Researcher: A tryptophan on a helix, flanked by leucines, marks this site on YdaS, the antitoxin of a Novosphingobium YdaST toxin-antitoxin system.

The target sequence is: MRMDHQTIITDLGGIRALARKLGHNSHTTVQAWFDRNRIPLDRWEEVLGAAKNEGSALSVSDLLPQELRDAAA

The starting nanobody, numbered sequentially rather than by an antibody scheme, is: EVQLVESGGGLVQAGDSLRLSCTASGRLLSNALTAWFRQAPGKEREFVSVIDWGVTLFDYADSVRGRFSISADSAKNTVYLQMNSLKPEDTAVYYCAVFQDLPSSSNSPKTETNHWGQGTQVTVSS

In silico complex, binder last:
């Protein structure tokens, strides 16, 4: 849970701040990601780009689902 | 219905190279990610590398950065892990895994499919 997508959105400044960094006209898209605790795969590149622009060390591996990172066979 | 087959493992000496392959049967979505993980005896499974089919997202664990290279050949449904300058610490079973968002509304993936191969042993002797 500590590496979940809600935490990532919060660490990038929260729903409204991230929406502004991504150039969205409103916060509603990021709100949906937050509410579902899932940033869609198609949006990872733009989120990683926004994170890099502010000096965040966020990486692709940080976005991977916990089940892949915690993988019990 | 997606099945993954790893290959290319073996017994080598430190400093040698190996290339692992992860071939998928069935259709993967264009946004699918393929990741390599490894697990040494008595240790937790750890991330090694990840790539998407468009090669717009890729990454490596710090322990392998500069020595391993990940690539993809979408025509063959195959992801490769080129492992150079191998060390005894790289000894592990290597697994590939795929995850993807199923087609859904734009902000709400409905189901995520995770598939694992059976693993391929890499043993690096000193």
């Amino acid at each position: 849970m500590r590496m979940d997508h809600q935490t990532i959105i919060t660490d990038l400044g929260g729903i409204r701040a991230l929406a502004r960094k991504l150039g969205h006209n409103s916060h509603t898209t990021v709100q949906a990601w937050f509410d579902r605790n899932r940033i869609p795969l198609d949006r990872w590149e733009e989120v990683l780009g926004a994170a890099k622009n502010e000096g965040s060390a966020l990486s692709v591996s940080d976005l991977l689902p916990q089940e892949l990172r915690d993988a019990a066979a | 219905e997606v099945q993954l087959v790893e290959s290319g493992g073996g017994l080598v000496q430190a400093g040698d190279s190996l290339r692992l392959s992860c071939t998928a049967s069935g259709r993967l979505l264009s946004n699918a990610l393929t990741a390599w993980f490894r697990q040494a005896p008595g240790k937790e499974r750890e991330f090694v590398s990840v790539i998407d089919w468009g090669v717009t997202l890729f990454d490596y664990a710090d322990s392998v950065r500069g020595r391993f290279s990940i690539s993809a050949d979408s025509a063959k449904n195959t992801v490769y892990l080129q492992m150079n300058s191998l060390k005894p610490e790289d000894t592990a079973v290597y697994y590939c895994a795929v995850f993807q968002d199923l087609p859904s509304s734009s902000n709400s993936p409905k189901t995520e499919t995770n598939h694992w191969g059976q693993g391929t042993q890499v043993t690096v002797s000193s």

How do they meet?

Modeller: All structures and binding effects here are computed, not measured. That tryptophan, target Trp44, and nearby Leu41 contact binder Leu33 in CDR1 and Phe99 in CDR3. The binder's CDR2 lies by target Ser59 and Val60, while its framework aromatics cover target Leu64 and Leu68.

Researcher: Is Leu33Ile in the binder a favourable edit for binding?

Modeller: It is predicted to be neutral, so the starting sequence remains the working design. Isoleucine, equally hydrophobic but differently branched, still rests against target Leu41 and Trp44. Binder Asn31 loses its hydrogen bond to target Asp42 at no evident cost.

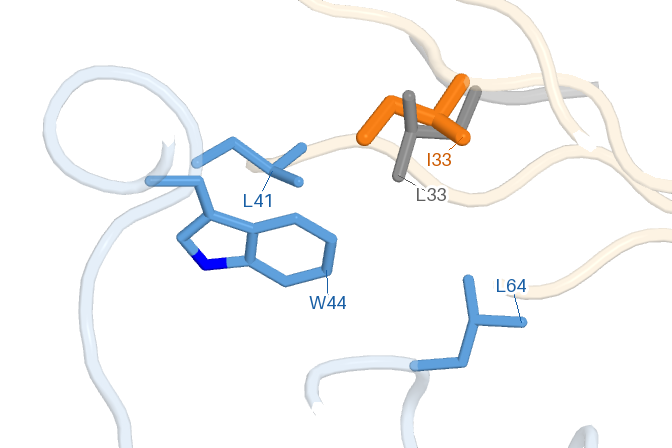
Binder edit Leu33Ile, with the old side chain gray, the new one orange, and target Leu41, Trp44 and Leu64 blue. Throughout, dashed lines are the polar contacts of just the one model drawn; the text follows the consensus of the predictions, so the two can differ.

Researcher: How do Asp52Val in CDR2 and Phe99Leu in CDR3 affect the favourability of binding?

Modeller: Predicted favourability goes up, and this variant becomes the working design. Binder Asp52 has no stable contact, whereas valine reaches target Trp44. Leu99 keeps target Pro65 but gives up phenylalanine's contacts with Leu41, Trp44, Leu64 and Leu68. Meanwhile binder Leu33, Leu57 and Glu112 gain target Leu64, Leu48 and Arg38, respectively. A nonpolar group plausibly suits the tryptophan better than a charge, but neither edit can be credited alone.

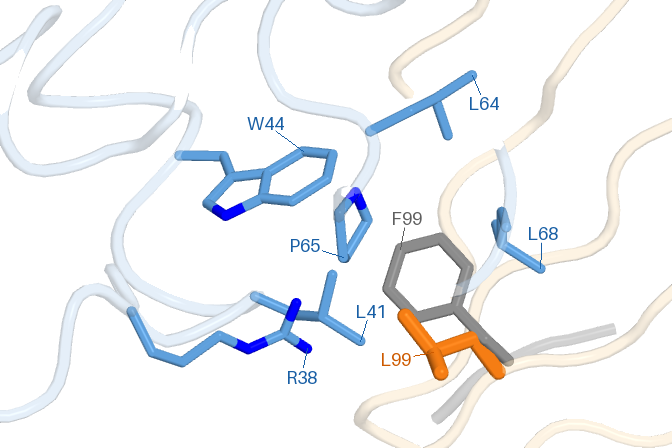
Phe99Leu with target Leu41, Trp44, Leu64, Pro65 and Leu68.

Researcher: Is Asp101Glu in CDR3 an improvement or a regression?

Modeller: A predicted improvement, and it is carried forward. Both acids lie against target Leu41 and hydrogen-bond to its backbone, but glutamate also touches target Pro40. Its extra methylene probably supplies reach and packing surface while preserving the polar contact.

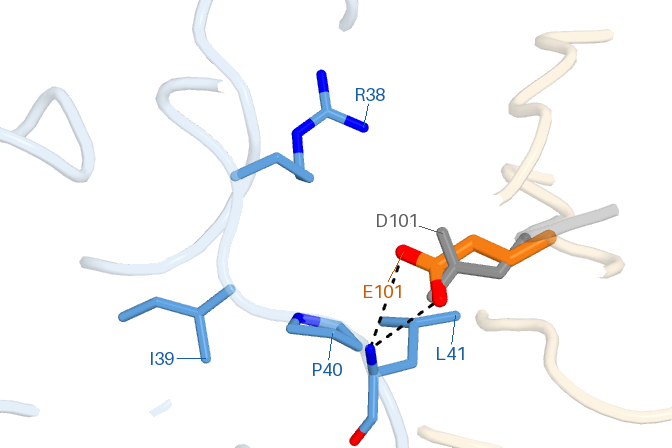
Asp101Glu with target Arg38, Ile39, Pro40 and Leu41.

Researcher: Are Ala32Pro in CDR1 and Asp59Asn in CDR2 favourable together?

Modeller: No, strongly unfavourable in the prediction. Binder Asp59 hydrogen-bonds to target Ser59, Ser61 and the Ser61 backbone, and nestles against Val60 and Ser61. Asparagine keeps the serine bonds but loses the backbone bond and the packing. Proline loses alanine's faint contact with target Leu41 and may constrain the loop, so either edit could be responsible.

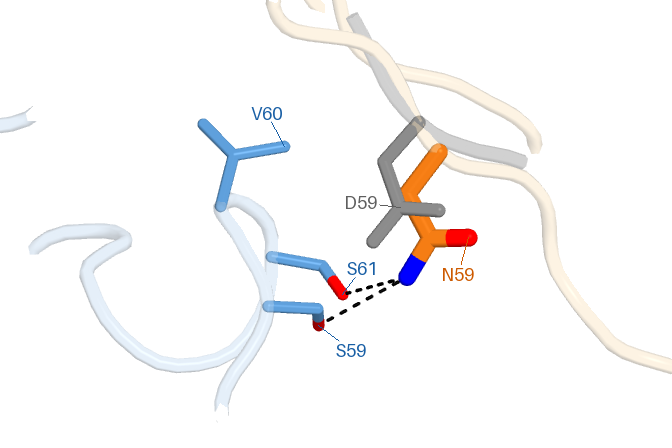
Asp59Asn with target Ser59, Val60 and Ser61.

Researcher: What happens to binding with Asp59Ile and Glu101Thr?

Modeller: Its computed favourability falls steeply. This variant has no reliable placement on the target, so its contacts are unknown. Isoleucine cannot make aspartate's side-chain hydrogen bonds, and threonine may be too short to reach the target Leu41 backbone, but that is inference.

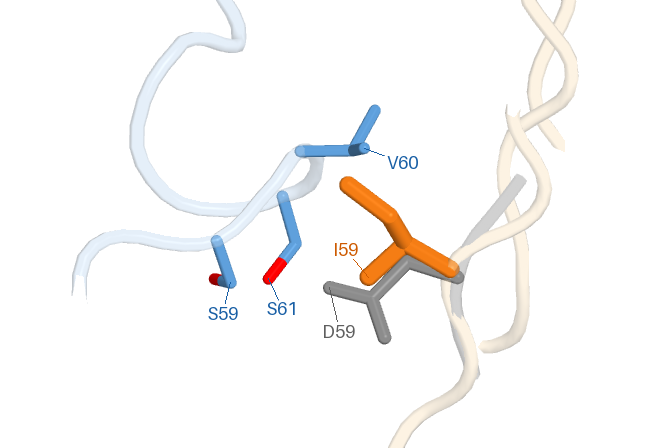
Asp59Ile laid onto the earlier design's pose, with target Ser59, Val60 and Ser61.

Researcher: Does Leu33Lys, with Asn114Gln in CDR3, improve on the working design or regress?

Modeller: It is a large predicted regression. In the working design, Leu33 sits among target Leu41, Trp44 and Leu64, and Asn114 meets target Leu68. The variant's arrangement is too uncertain to read. A charge in that hydrophobic patch is a plausible cost, though glutamine may contribute.

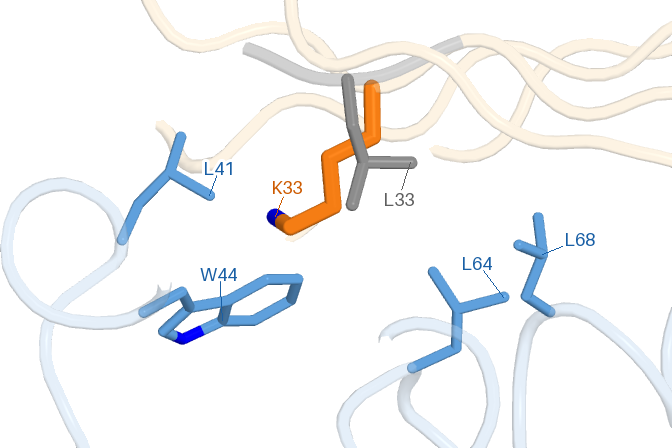
Leu33Lys with target Leu41, Trp44, Leu64 and Leu68.

Researcher: Is Leu57Val in CDR2 a favourable edit?

Modeller: No, it is predicted to be unfavourable. Leucine spans target Trp44, Glu45, Leu48 and Val60, while the shorter valine reaches only Glu45 and Val60. Binder Asp59 also trades packing against target Ser61 for a bond to the Val60 backbone. Reduced hydrophobic coverage probably explains the decline.

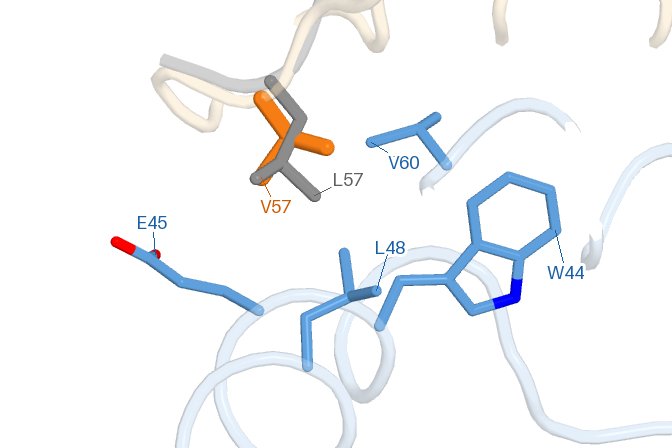
Leu57Val with target Trp44, Glu45, Leu48 and Val60.

Researcher: How does Asp59Arg alone affect the favourability of binding?

Modeller: It goes down sharply in the prediction. Arginine touches target Val60 but makes none of aspartate's hydrogen bonds to target Ser59 and Ser61. Those hydroxyls and the adjoining backbone apparently suit a compact acceptor, and arginine is a long, positive donor.

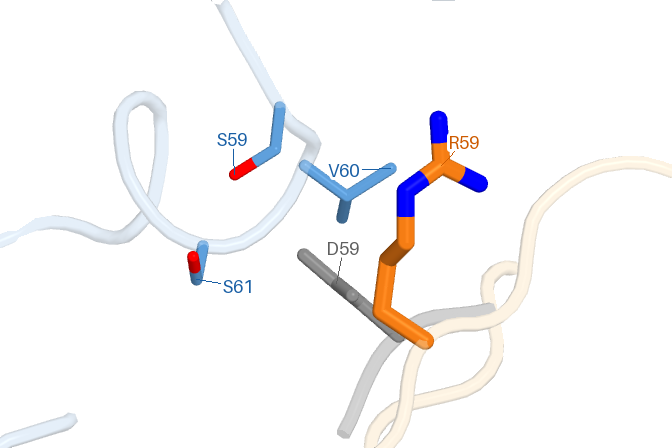
Asp59Arg with target Ser59, Val60 and Ser61.

Researcher: Is the Leu57Asn variant an improvement or a regression?

Modeller: A predicted regression. Asparagine retains target Leu48 and Val60 but loses Trp44 and Glu45. Binder Asp59 loses its bond to the target Ser61 backbone, and Glu101 its contact with target Pro40. New contacts from binder Asn31, Val50 and Val55 do not compensate. Similar size seems insufficient without leucine's nonpolar surface.

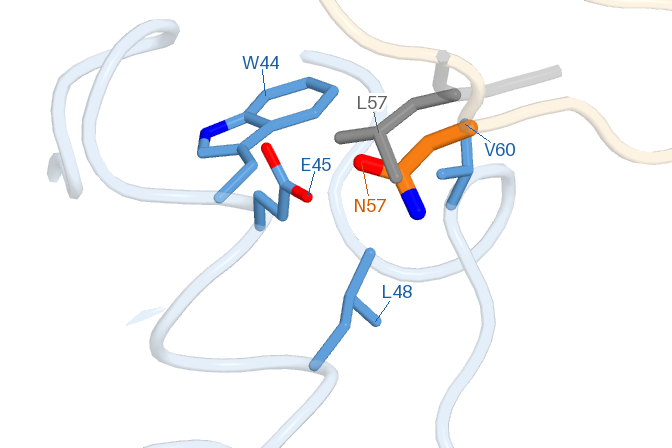
Leu57Asn with target Trp44, Glu45, Leu48 and Val60.

Researcher: Is Ala32Tyr with Asp59Ala favourable for binding?

Modeller: No, the pair is modelled as unfavourable. Tyrosine only grazes target Leu41, as alanine does. Binder Ala59 just brushes target Val60 and Ser61, with no hydrogen bonds. That loss is the likelier cause, although the contacts do not explain why this variant suffers less than the one containing Asn59.

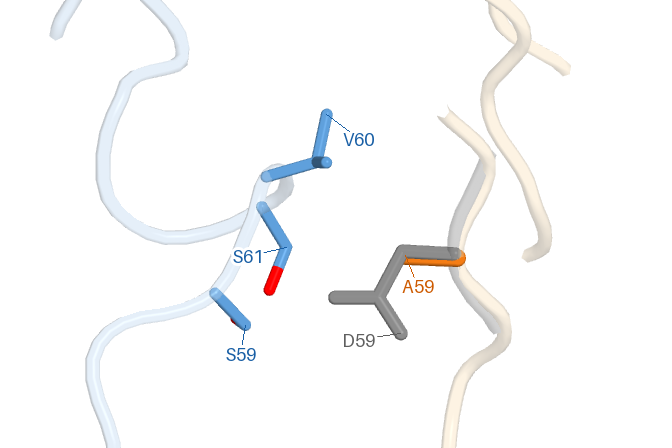
Asp59Ala with target Ser59, Val60 and Ser61.

Researcher: How does binding respond to Phe58Ser in CDR2 plus Glu101Arg?

Modeller: Predicted favourability drops greatly. Either residue at binder position 58 only skims target Val60. Arg101 loses the bond to the target Leu41 backbone and hardly meets Pro40 or Leu41. Its charge may sit poorly near target Arg38, while removing phenylalanine could separately unsettle CDR2.

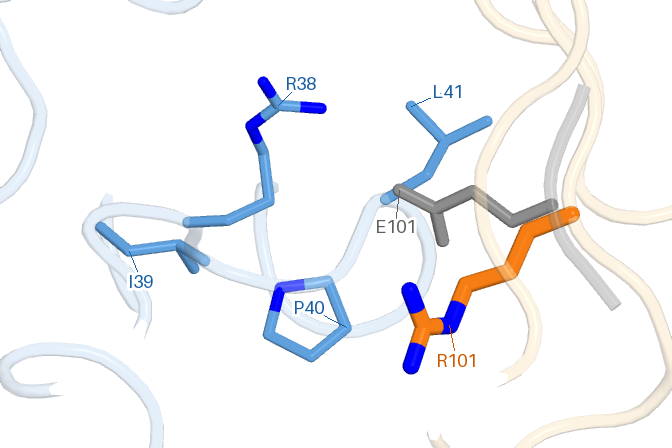
Glu101Arg with target Arg38, Ile39, Pro40 and Leu41.

Researcher: Is Leu57His, with Glu112Tyr in CDR3, a step forward or back?

Modeller: A large step back for predicted binding. Histidine keeps target Glu45 and Leu48 but loses Trp44 and Val60. Tyr112 lies against target Arg38 and Pro65, without glutamate's salt bridges to Arg36 and Arg38. Binder Val52 also leaves target Trp44, and Asp59 loses its backbone bond. These losses are too widespread to assign to one edit.

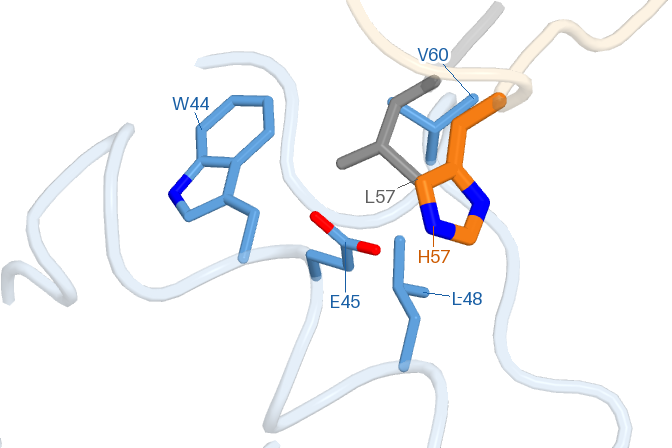
Leu57His with target Trp44, Glu45, Leu48 and Val60.

Researcher: Would Leu33Tyr, with Pro109Gly in CDR3, favour binding?

Modeller: No, it is predicted to be very unfavourable. Tyrosine adds target Pro65 and Leu68 to leucine's partners, so more contacts need not mean a better design. Glycine loses proline's contact with target Arg36, and binder Asp59 stops packing against target Ser61. Crowding by the ring or a looser CDR3 could be responsible.

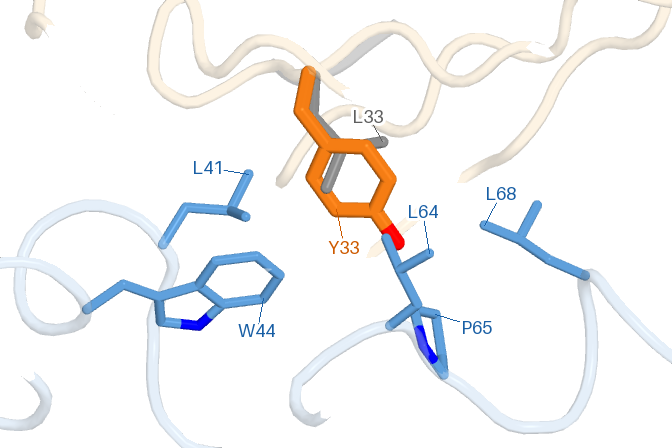
Leu33Tyr with target Leu41, Trp44, Leu64, Pro65 and Leu68.

Researcher: What do Asp59Phe and Glu112Tyr do to the favourability of binding?

Modeller: It goes far down in the prediction, and no dependable pose emerges. The edits remove the carboxylates that engage target Ser59 and Ser61 on one side and Arg36 and Arg38 on the other. A bulky nonpolar ring presumably suits those serines poorly.

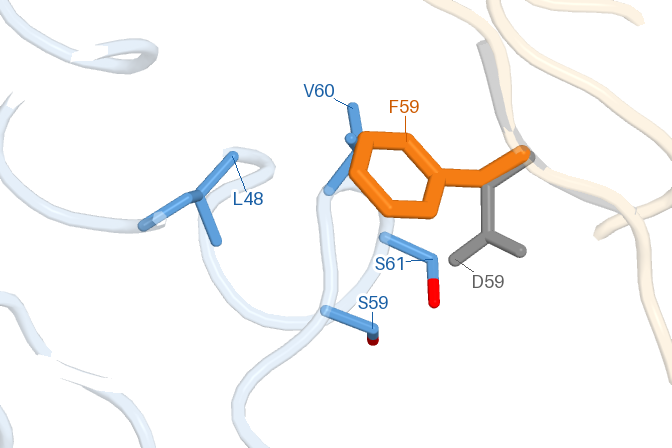
Asp59Phe laid onto the earlier design's pose, with target Leu48, Ser59, Val60 and Ser61.

Researcher: Is Leu57Phe with Pro109Ala an improvement or a regression?

Modeller: A large modelled regression. Phenylalanine keeps target Glu45, Leu48 and Val60 but misses Trp44, and alanine loses target Arg36. Binder Asp59, though unedited, loses all its hydrogen bonds to the target serines, suggesting that the larger ring may displace its neighbour.

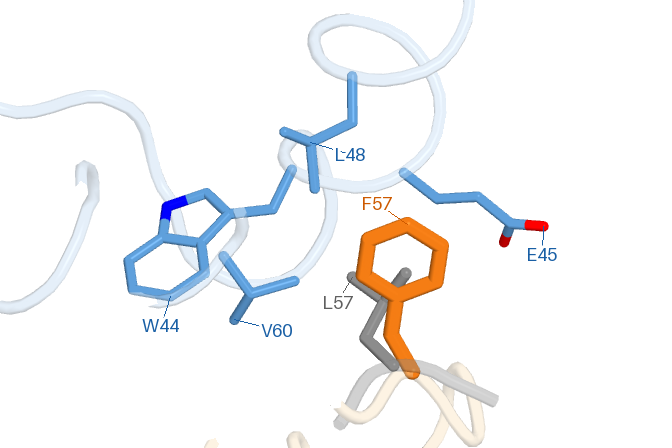
Leu57Phe with target Trp44, Glu45, Leu48 and Val60.

Researcher: Are Glu101Tyr and Glu112Tyr a favourable pair?

Modeller: No, predicted binding is much poorer. Tyr101 preserves the contacts with target Pro40 and Leu41, including the backbone bond. Tyr112 still touches target Arg38 but exchanges the salt bridges for a hydrogen bond to target Glu67. Binder Val52 loses target Trp44 and Asp59 its backbone bond, so the added bulk may shift the whole interface.

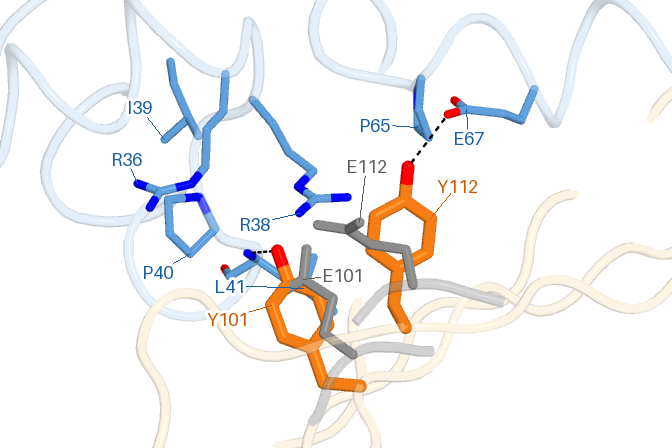
Glu101Tyr and Glu112Tyr with target Arg36, Arg38, Pro40, Leu41 and Glu67.

Researcher: How is the favourability of binding affected by Leu99Tyr and Glu112Pro?

Modeller: It goes up in the prediction, and both edits enter the working design. Tyr99 keeps target Pro65 and adds Leu68. Pro112 rests against target Arg38 without the salt bridges, so those appear dispensable here. Binder Asn31 regains its bond to target Asp42, and binder Ser104 meets target Pro40. The ring may cover more hydrophobic surface while proline steadies CDR3, but their effects are not separated.

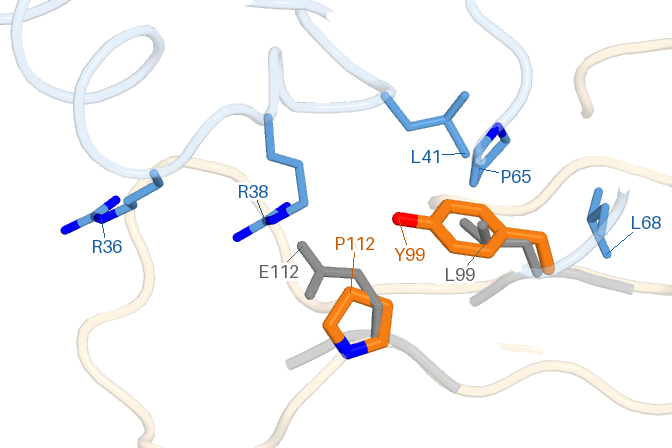
Leu99Tyr and Glu112Pro with target Arg36, Arg38, Pro65 and Leu68.

Researcher: Is Ala32Arg an improvement or a regression over that working design?

Modeller: Neither; predicted binding is on par, and alanine stays. Both residues only graze target Leu41. Binder Tyr99 gains a hydrogen bond to target Arg38, while Glu101 loses a salt bridge to it. Binder Asn31 and Ser104 lose bonds to target Asp42 and Arg43, respectively. These polar shifts seem to have little net effect.

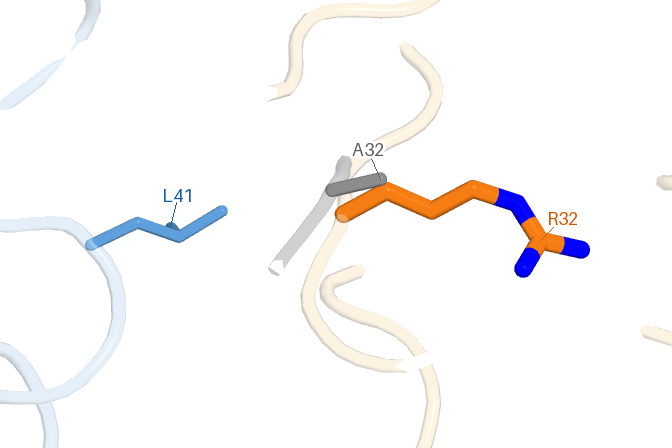
Ala32Arg with target Leu41.

Researcher: Which design is best overall?

Modeller: The one carrying Asp52Val, Phe99Tyr, Asp101Glu and Glu112Pro. It has a confidently modelled interface and is predicted to bind far better than the start.

Its sequence is: EVQLVESGGGLVQAGDSLRLSCTASGRLLSNALTAWFRQAPGKEREFVSVIVWGVTLFDYADSVRGRFSISADSAKNTVYLQMNSLKPEDTAVYYCAVYQELPSSSNSPKTPTNHWGQGTQVTVSS

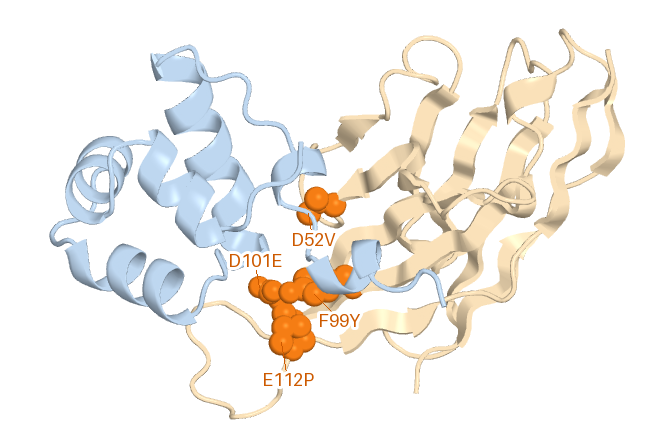
The whole final complex, with the target pale blue, the binder pale orange and side chains that differ from the start as orange spheres.

Researcher: What does this target want from a binder?

Modeller: The predictions favour aliphatic side chains around target Trp44: binder Leu33, Val52 and Leu57. Isoleucine is tolerated at 33 in the starting design, but every replacement at 57 loses the tryptophan contact. Binder Tyr99 covers target Pro65 and Leu68, alongside the unedited framework residues Phe37, Phe47 and Trp116.

Around that core, they favour two binder acids: Asp59 for target Ser59 and Ser61, and Glu101 for target Arg38, Pro40 and the Leu41 backbone. Binder position 112 can do without a charge, at least as proline paired with Tyr99, and position 32 contributes little direct contact.

They most directly discourage replacing binder Asp59 or Leu57. On the less certain evidence of paired edits, they also discourage lysine or tyrosine at 33, threonine, arginine or tyrosine at 101, tyrosine at 112, and removing Pro109.